# Fitting an antibody to the P-II protein of Blautia

How can a binder cover greasy side chains while satisfying the charges and backbone groups around them, which must give up water as the surfaces meet? That is the problem posed by this stretch of helix and loop on nitrogen regulatory protein P-II from Blautia. The binder is an antibody Fv, with chains VH and VL each numbered sequentially.

Target: MKEIIAIIRPSMVEDTKKALEAVGLPAFTGRKVVGRGKAAVNITQSNLTMVKSDMVPKRMFIIAVKDEDVDKVIHAVTLVNSTGMPGDGRIFVLPITDTYRISAGRKL

Starting design: VH: EVQLVESGAEVVKPGASVKMSCKASGYTFTNYLMHWIKQTPGQGLEWIGAIYPGAGLKSYTQKFKVKATLTSDKSSSTAYMQLSSLTSEDSAVYFCARSPKGNGRLMAYWGQGTSVTVSS VL: DIVMTQSPASLTVSLGQRATISCRASKSLYKGDYNMLHWYQQRPGQPPKLLIYLASNLQSGVPARFNGSGSGTDFTLNIHPVEEEDAATYYCQHEEVLQYTFGSGTKLEIK

Modelled complex:
């Protein structure tokens, strides 16, 4: 199994949910996060009254899928969120060593 | 260089099926979304659907969900579209188009089109 | 369902002058920090060619005389100065997840 972490624009959450449903993989865990892009932030500025946030609101999707379904998730998320412009987000794919179902109290 | 070469013109009878091809070269076929677009003679562009050859994922406009079938062959880098139960309203030019890198919803590279004529 | 209204249906412009083509959507196309509206050119006997994406960004290899503008529901393609090679049909296109809608087209003729 793989864990997919998708960090996307908050405005794209509903469309991303629809795209995951459309590929038969609707399950995810989501949370609000903040992110910093590649643009450098000069925090040495002495403007104390203007806390210029270089931390942009984002939404994180955590999706656990079988290895054979990884490409479906990547396609669905990329289709919705890709504009070719800055801020499109990022997808991380990580291996899952073990999974357990809490209701069964056992390894899956 | 990205190239999309479509199959030749087709003249078919009502009620038949037709399968057209779009052979891709100059890029990794499995990494990009392939779109199909219908152009009615004289005007009008309609998006039919798209296929992601890497995962075999497909999406269709509702109008074409029954009419069109999208497939691909990774080994030949070729996308296919089959149209079924043809009527005169299916007479059109059909394009394949590839998305640019970084945006799967754009149509940056186009084939030359396949003309389909449905005649009795 | 979004209705895309493109005007005029055709126009004739003198060489070197300005051509202005409008595209109006039945609801705002602003999503994900960008306007989801693109412009395509189709010369006679050729496939469509992407000109402008996300309302105002020129595709690579497109001359600077093409300019896209607008936001929300109202968008404009300007061509200035018009050259003979610009004789074509121009389509606006809206995109939404799993849905792509083209305008009816604007035919540009050069006199």

All structures and binding outcomes here are computed, not measured. Each mutant is compared with the parent, meaning the best design so far.

## CDR-H3, CDR-L1 and the target's loops

Problem. VH Gly102, in CDR-H3, hydrogen-bonds through its backbone to target Ser82 and Gly84. Categorise p.Gly102Asp as predicted to be affinity-enhancing, affinity-reducing or affinity-neutral.

Solution. Affinity-neutral in the model, so the parent stays. Aspartate keeps the same backbone bonds, and its side chain apparently adds nothing.

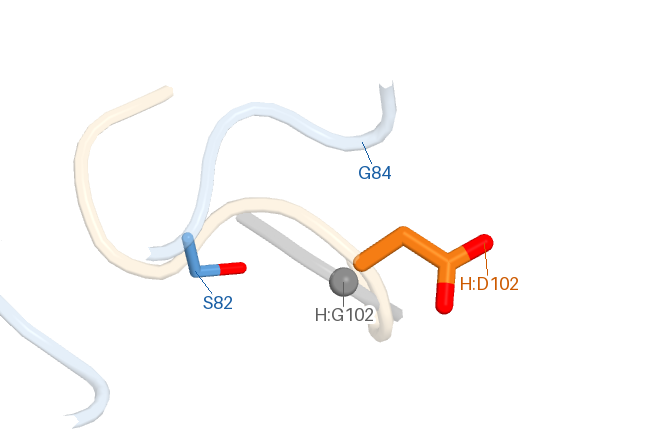
VH p.Gly102Asp beside target Ser82 and Gly84, with the old side chain gray, the new one orange and target residues blue, as in all close-ups. Throughout, dashed lines are the polar contacts of just the one model drawn; the text goes by what most predictions agree on, which may be fewer bonds.

Problem. VH Gly104, in CDR-H3, only grazes target Leu79 and Ser82. Going by the prediction, would I regret ordering p.Gly104Arg?

Solution. No, predicted binding improves greatly, and this mutant becomes the parent. Arginine packs on target Thr78 and Leu79, hydrogen-bonds to His75 and bonds through its backbone to Ser82. Its long stem and polar tip probably suit this mixed surface, outweighing backbone bonds lost elsewhere.

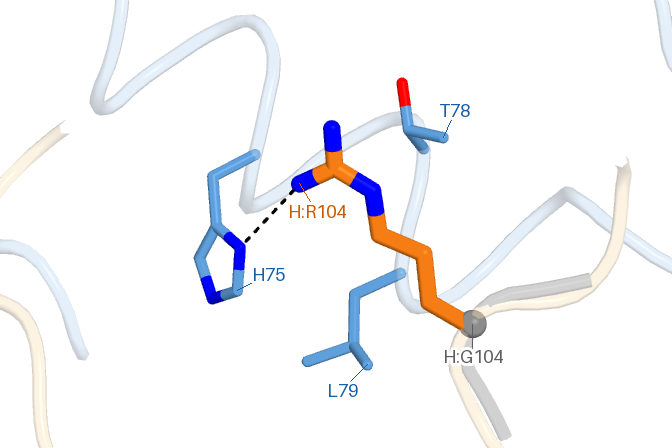
VH p.Gly104Arg with target His75, Thr78 and Leu79.

Problem. VL Tyr34, in CDR-L1, rests against target Thr83 and Met85. Does the p.Tyr34Val mutant lose predicted affinity?

Solution. Yes, predicted affinity is lost, and tyrosine stays. Valine hardly reaches target Met85 and leaves Thr83. A short, branched side chain probably cannot cover this loop as a broad ring does.

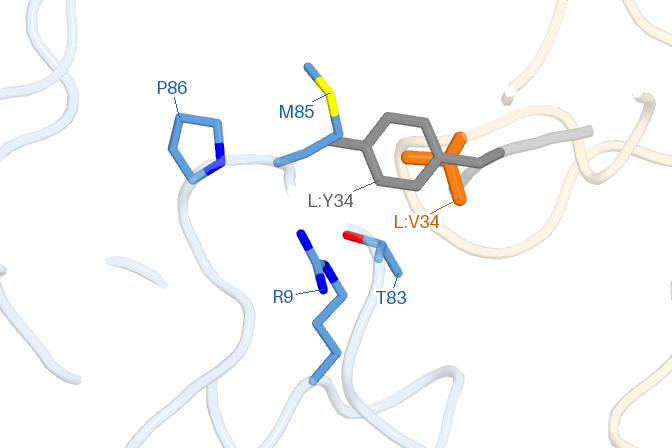
VL p.Tyr34Val with target Arg9, Thr83, Met85 and Pro86.

Problem. VH Asn103, in CDR-H3, packs on target Thr83 and hydrogen-bonds to its backbone. Claim: p.Asn103Thr and the parent are predicted to bind about equally. True or false?

Solution. False; the mutant is predicted to bind worse and is dropped. Threonine packs on target Ser82 and Thr83 but bonds to the backbone of Ser82 instead. VH Arg105 meanwhile loses its bonds to the backbone of target Leu79 and Ser82, suggesting that the change disturbs a shared network.

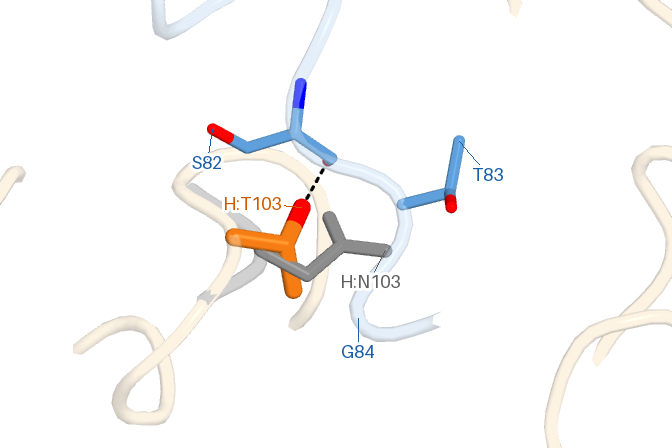
VH p.Asn103Thr with target Ser82, Thr83 and Gly84.

Problem. VL Gly32, in CDR-L1, brushes target Arg9, Ser11 and Met12. Does p.Gly32Asp reduce modelled binding?

Solution. Yes, modelled binding falls, and glycine stays. Aspartate packs on target Arg9 and hydrogen-bonds to Ser11, but across the interface VH Leu57 and Arg104 lose their contacts with target His75. Accommodating a side chain here may shift the whole binder.

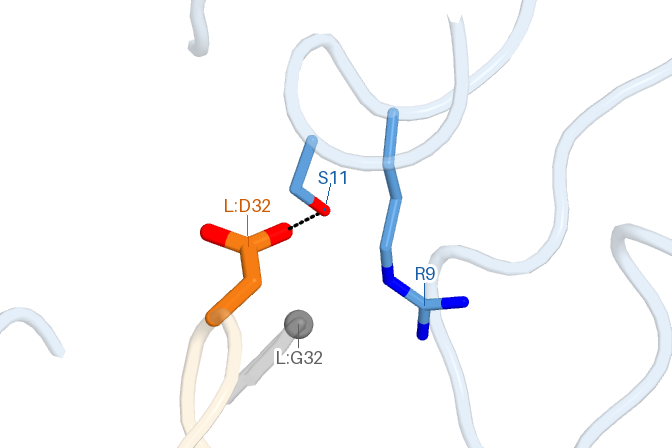
VL p.Gly32Asp with target Arg9 and Ser11, the old binder overlaid on the new pose.

## The His75 helix and nearby loops

Problem. VH Tyr52, in CDR-H2, lies against target His75. May I ask whether p.Tyr52Lys is bad news for predicted binding?

Solution. Yes, the prediction is bad news, and the parent stands. Lysine makes only glancing contact with target His75. A flexible, charged chain is probably a poorer partner for the histidine than a flat ring.

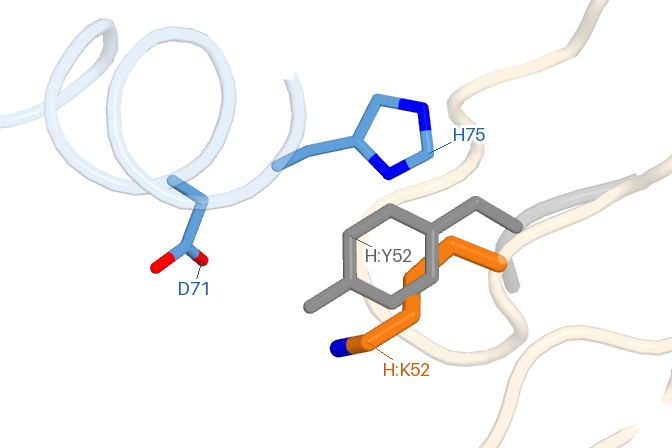
VH p.Tyr52Lys with target Asp71 and His75.

Problem. VH Arg105, in CDR-H3, packs on target Leu79 and hydrogen-bonds to the backbone of Leu79, Val80 and Ser82. Is p.Arg105Lys predicted to be affinity-enhancing, affinity-reducing or affinity-neutral?

Solution. Affinity-reducing in the model, so arginine stays. Lysine keeps the packing and the bonds to target Val80 and Ser82, but not the bond to Leu79. Arginine's wide guanidinium group likely spans the carbonyls at this helix end better than an amine of equal charge.

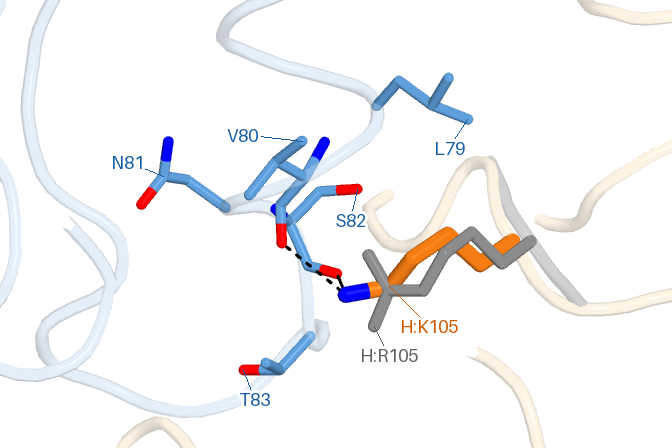
VH p.Arg105Lys with target Leu79, Val80, Asn81, Ser82 and Thr83.

Problem. VH Leu57, in CDR-H2, packs against target Lys72 and His75. Do the predictions suggest I would regret ordering p.Leu57Gly?

Solution. Probably; predicted binding gets much worse, and leucine stays. Glycine holds no lasting contact with the target, and VH Arg104 loses its bond to target His75. Lost nonpolar cover on the helix is a likely cause, perhaps along with a floppier loop.

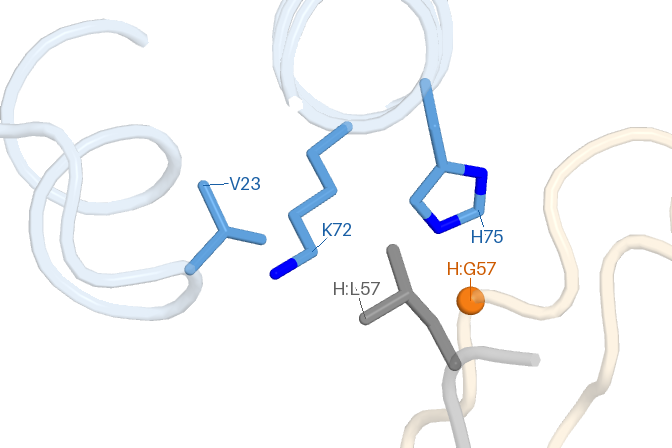
VH p.Leu57Gly with target Val23, Lys72 and His75.

Problem. VL Gly32 sits in light contact with target Arg9, Ser11 and Met12. Does the p.Gly32Leu mutant lose affinity in the model?

Solution. Yes, predicted affinity drops sharply, and the change is discarded. The model cannot place this mutant reliably, so no contacts explain the result. Since aspartate also fared worse, the position may need glycine's small size or backbone freedom.

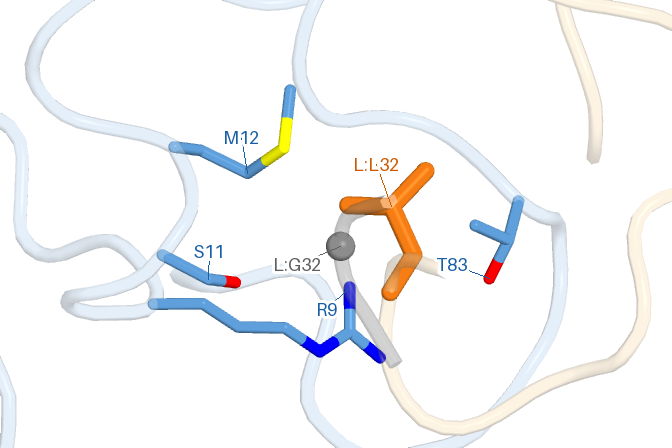
VL p.Gly32Leu with target Arg9, Ser11, Met12 and Thr83.

## CDR-H2, CDR-L3 and the helical face

Problem. VH Tyr52 presents its ring to target His75. Claim: p.Tyr52Phe and the parent have about equal predicted affinity. True or false?

Solution. True, the predictions are about equal, and tyrosine is retained. Phenylalanine packs on target His75 too. Together with the lysine mutant, this suggests that the ring matters in this parent and the hydroxyl is dispensable.

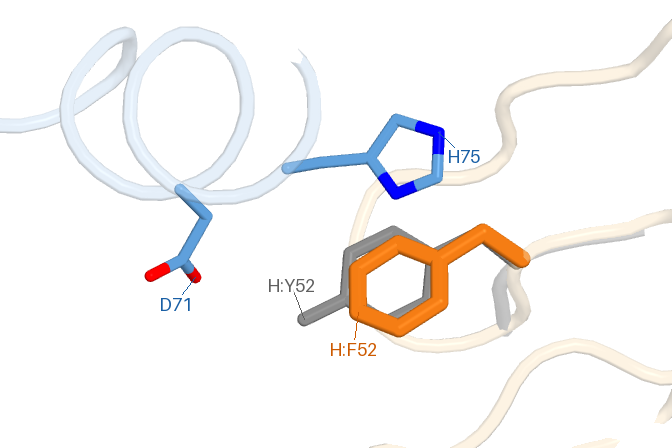
VH p.Tyr52Phe with target Asp71 and His75.

Problem. VH Ala55, in CDR-H2, just skims target Asp71 and Lys72. Does p.Ala55Leu reduce predicted binding?

Solution. No, it increases predicted binding, and this mutant becomes the parent. Leucine packs on target Asp71, Lys72 and His75, taking over the Lys72 contact from VH Leu57. Even charged residues have hydrocarbon stems, and leucine probably buries surface that alanine cannot reach.

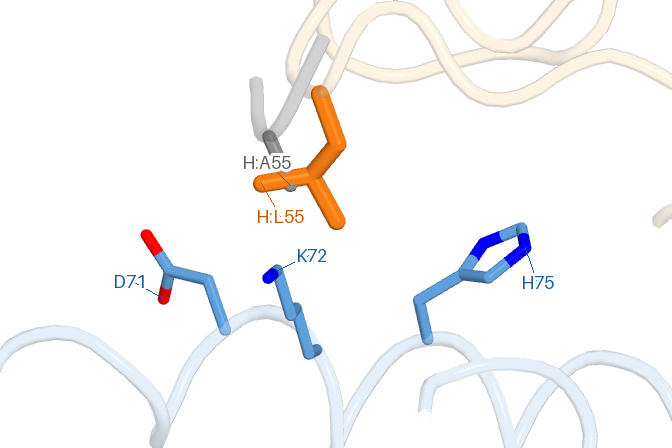
VH p.Ala55Leu with target Asp71, Lys72 and His75.

Problem. VL Val97, in CDR-L3, packs on target Asp15 and Val80. If you don't mind my asking, is p.Val97Thr bad news for modelled binding?

Solution. Yes, modelled binding weakens, so valine stays. Threonine packs on target Asp15 and hydrogen-bonds to it, but lets go of Val80. The new bond apparently fails to repay the lost hydrophobic contact and the cost of stripping water from polar groups.

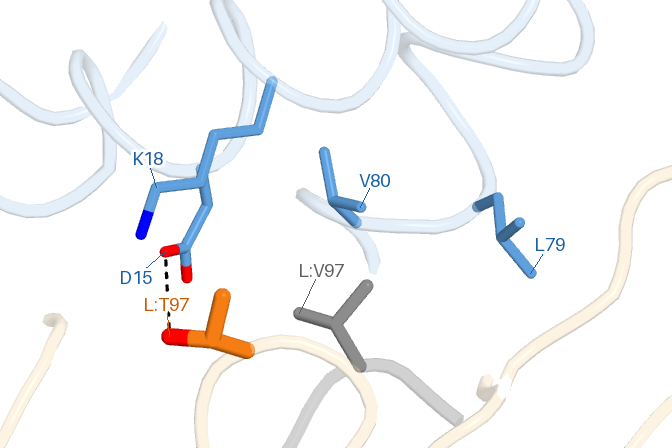
VL p.Val97Thr with target Asp15, Lys18, Leu79 and Val80.

Problem. VL Leu98, in CDR-L3, sits against target Leu79. Categorise the predicted effect of p.Leu98Val: affinity-enhancing, affinity-reducing or affinity-neutral.

Solution. The prediction is affinity-reducing, and the parent stands. Valine scarcely meets target Leu79. It is hydrophobic too, but probably too short for the gap.

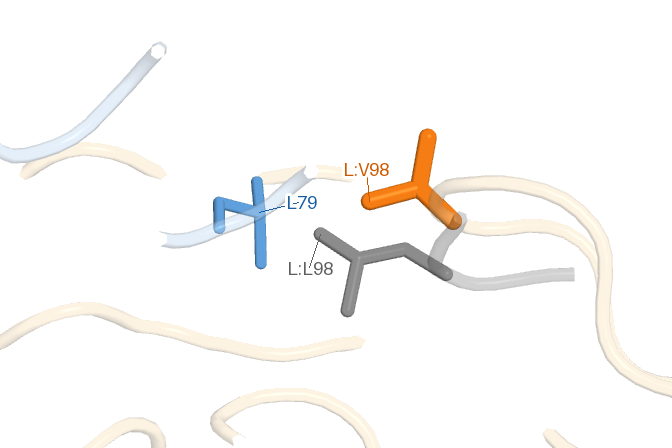
VL p.Leu98Val with target Leu79.

Problem. Starting again from VL Leu98 and its contact with target Leu79, is p.Leu98Arg an order I would regret, on predicted binding?

Solution. Probably; predicted binding gets worse, and leucine stays. Arginine leaves target Leu79 and merely brushes Ala22. Taken with valine, this suggests a need for both reach and a nonpolar tip.

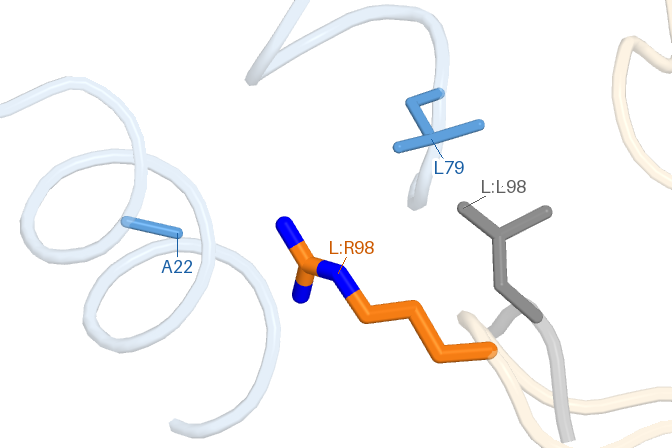
VL p.Leu98Arg with target Ala22 and Leu79.

Problem. VH Leu55 covers target Asp71, Lys72 and His75. Is the p.Leu55Ser mutant predicted to lose affinity?

Solution. Yes, the predicted loss is large, and leucine is kept. Serine finds no stable partner on the target, despite the polar neighbours. As the comparison with alanine suggests, this position seems to reward nonpolar bulk.

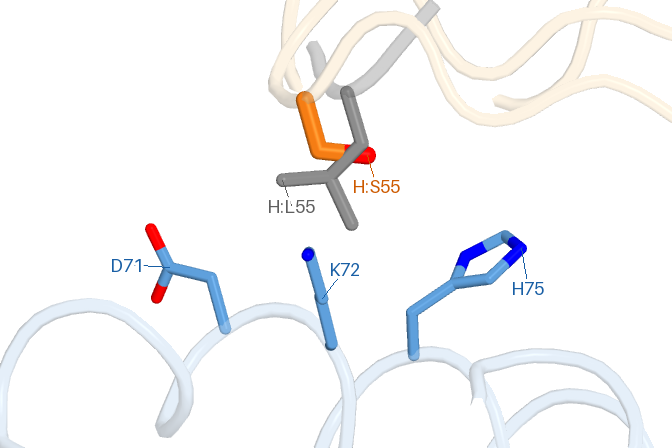
VH p.Leu55Ser with target Asp71, Lys72 and His75.

Problem. VH Gly54, in CDR-H2, has no consistent contact with the target. Claim: p.Gly54Leu and the parent bind about equally in the model. True or false?

Solution. False; the mutant is predicted to bind better and is carried forward. Leucine packs on target Lys72 and His75. VH Asn31 now touches target His75, VH Tyr52 hydrogen-bonds to it, and VH Leu33 reaches target Leu79, although VH Leu57 leaves the histidine and VH Leu55 leaves target Asp71. The gain probably reflects both added cover and this rearrangement.

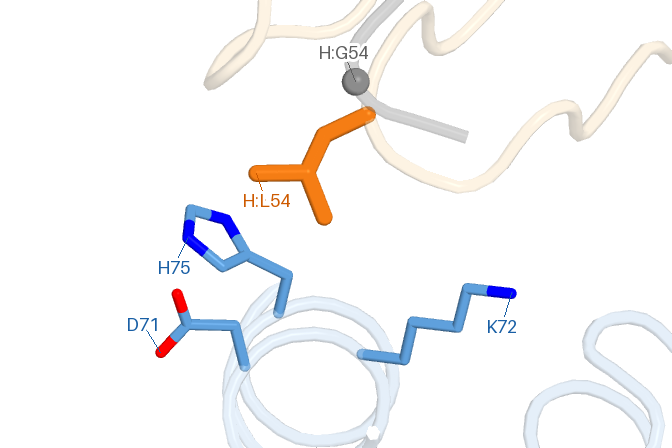
VH p.Gly54Leu with target Asp71, Lys72 and His75, the old binder overlaid on the new pose.

## What this target wants

The best design carries VH p.Gly54Leu + p.Ala55Leu + p.Gly104Arg, with VL unchanged. It is predicted to bind far better than the start, and its interface is modelled with confidence.

Final design: VH: EVQLVESGAEVVKPGASVKMSCKASGYTFTNYLMHWIKQTPGQGLEWIGAIYPLLGLKSYTQKFKVKATLTSDKSSSTAYMQLSSLTSEDSAVYFCARSPKGNRRLMAYWGQGTSVTVSS VL: DIVMTQSPASLTVSLGQRATISCRASKSLYKGDYNMLHWYQQRPGQPPKLLIYLASNLQSGVPARFNGSGSGTDFTLNIHPVEEEDAATYYCQHEEVLQYTFGSGTKLEIK

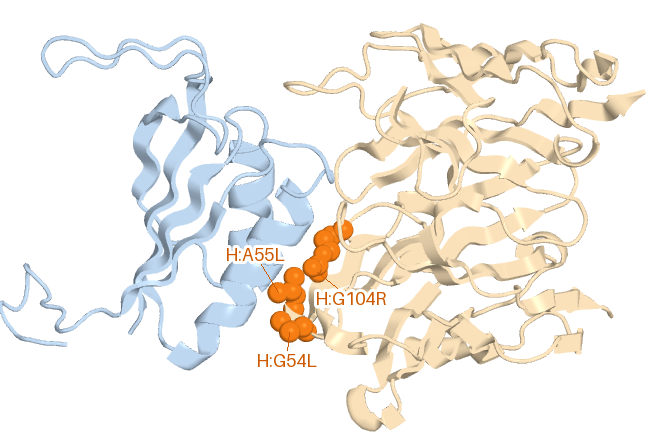
The whole final complex, with the target pale blue, the binder pale orange and side chains that differ from the start as orange spheres.

The predictions favor nonpolar cover for target Lys72 and His75, with leucines at VH 54 and 55 and an aromatic ring at VH 52. Leucine is also preferred to glycine at VH 57, though that comparison predates its neighbours' changes.

Around target Leu79 and the following loop, they favor arginines at VH 104 and 105 and asparagine at VH 103, combining packing with backbone hydrogen bonds. VL Leu98 and Val97 suit target Leu79 and Val80, and VL Tyr34 suits target Met85. Salt bridges from VL Lys31 to target Asp15 and from VL Asp33 to target Arg9 appear in both the starting and final models, but no mutant tests them.

The predictions argue against adding a side chain at VL 32, shortening those that pack on the target, or trading a hydrophobic contact for a polar group merely because a hydrogen-bond partner is near.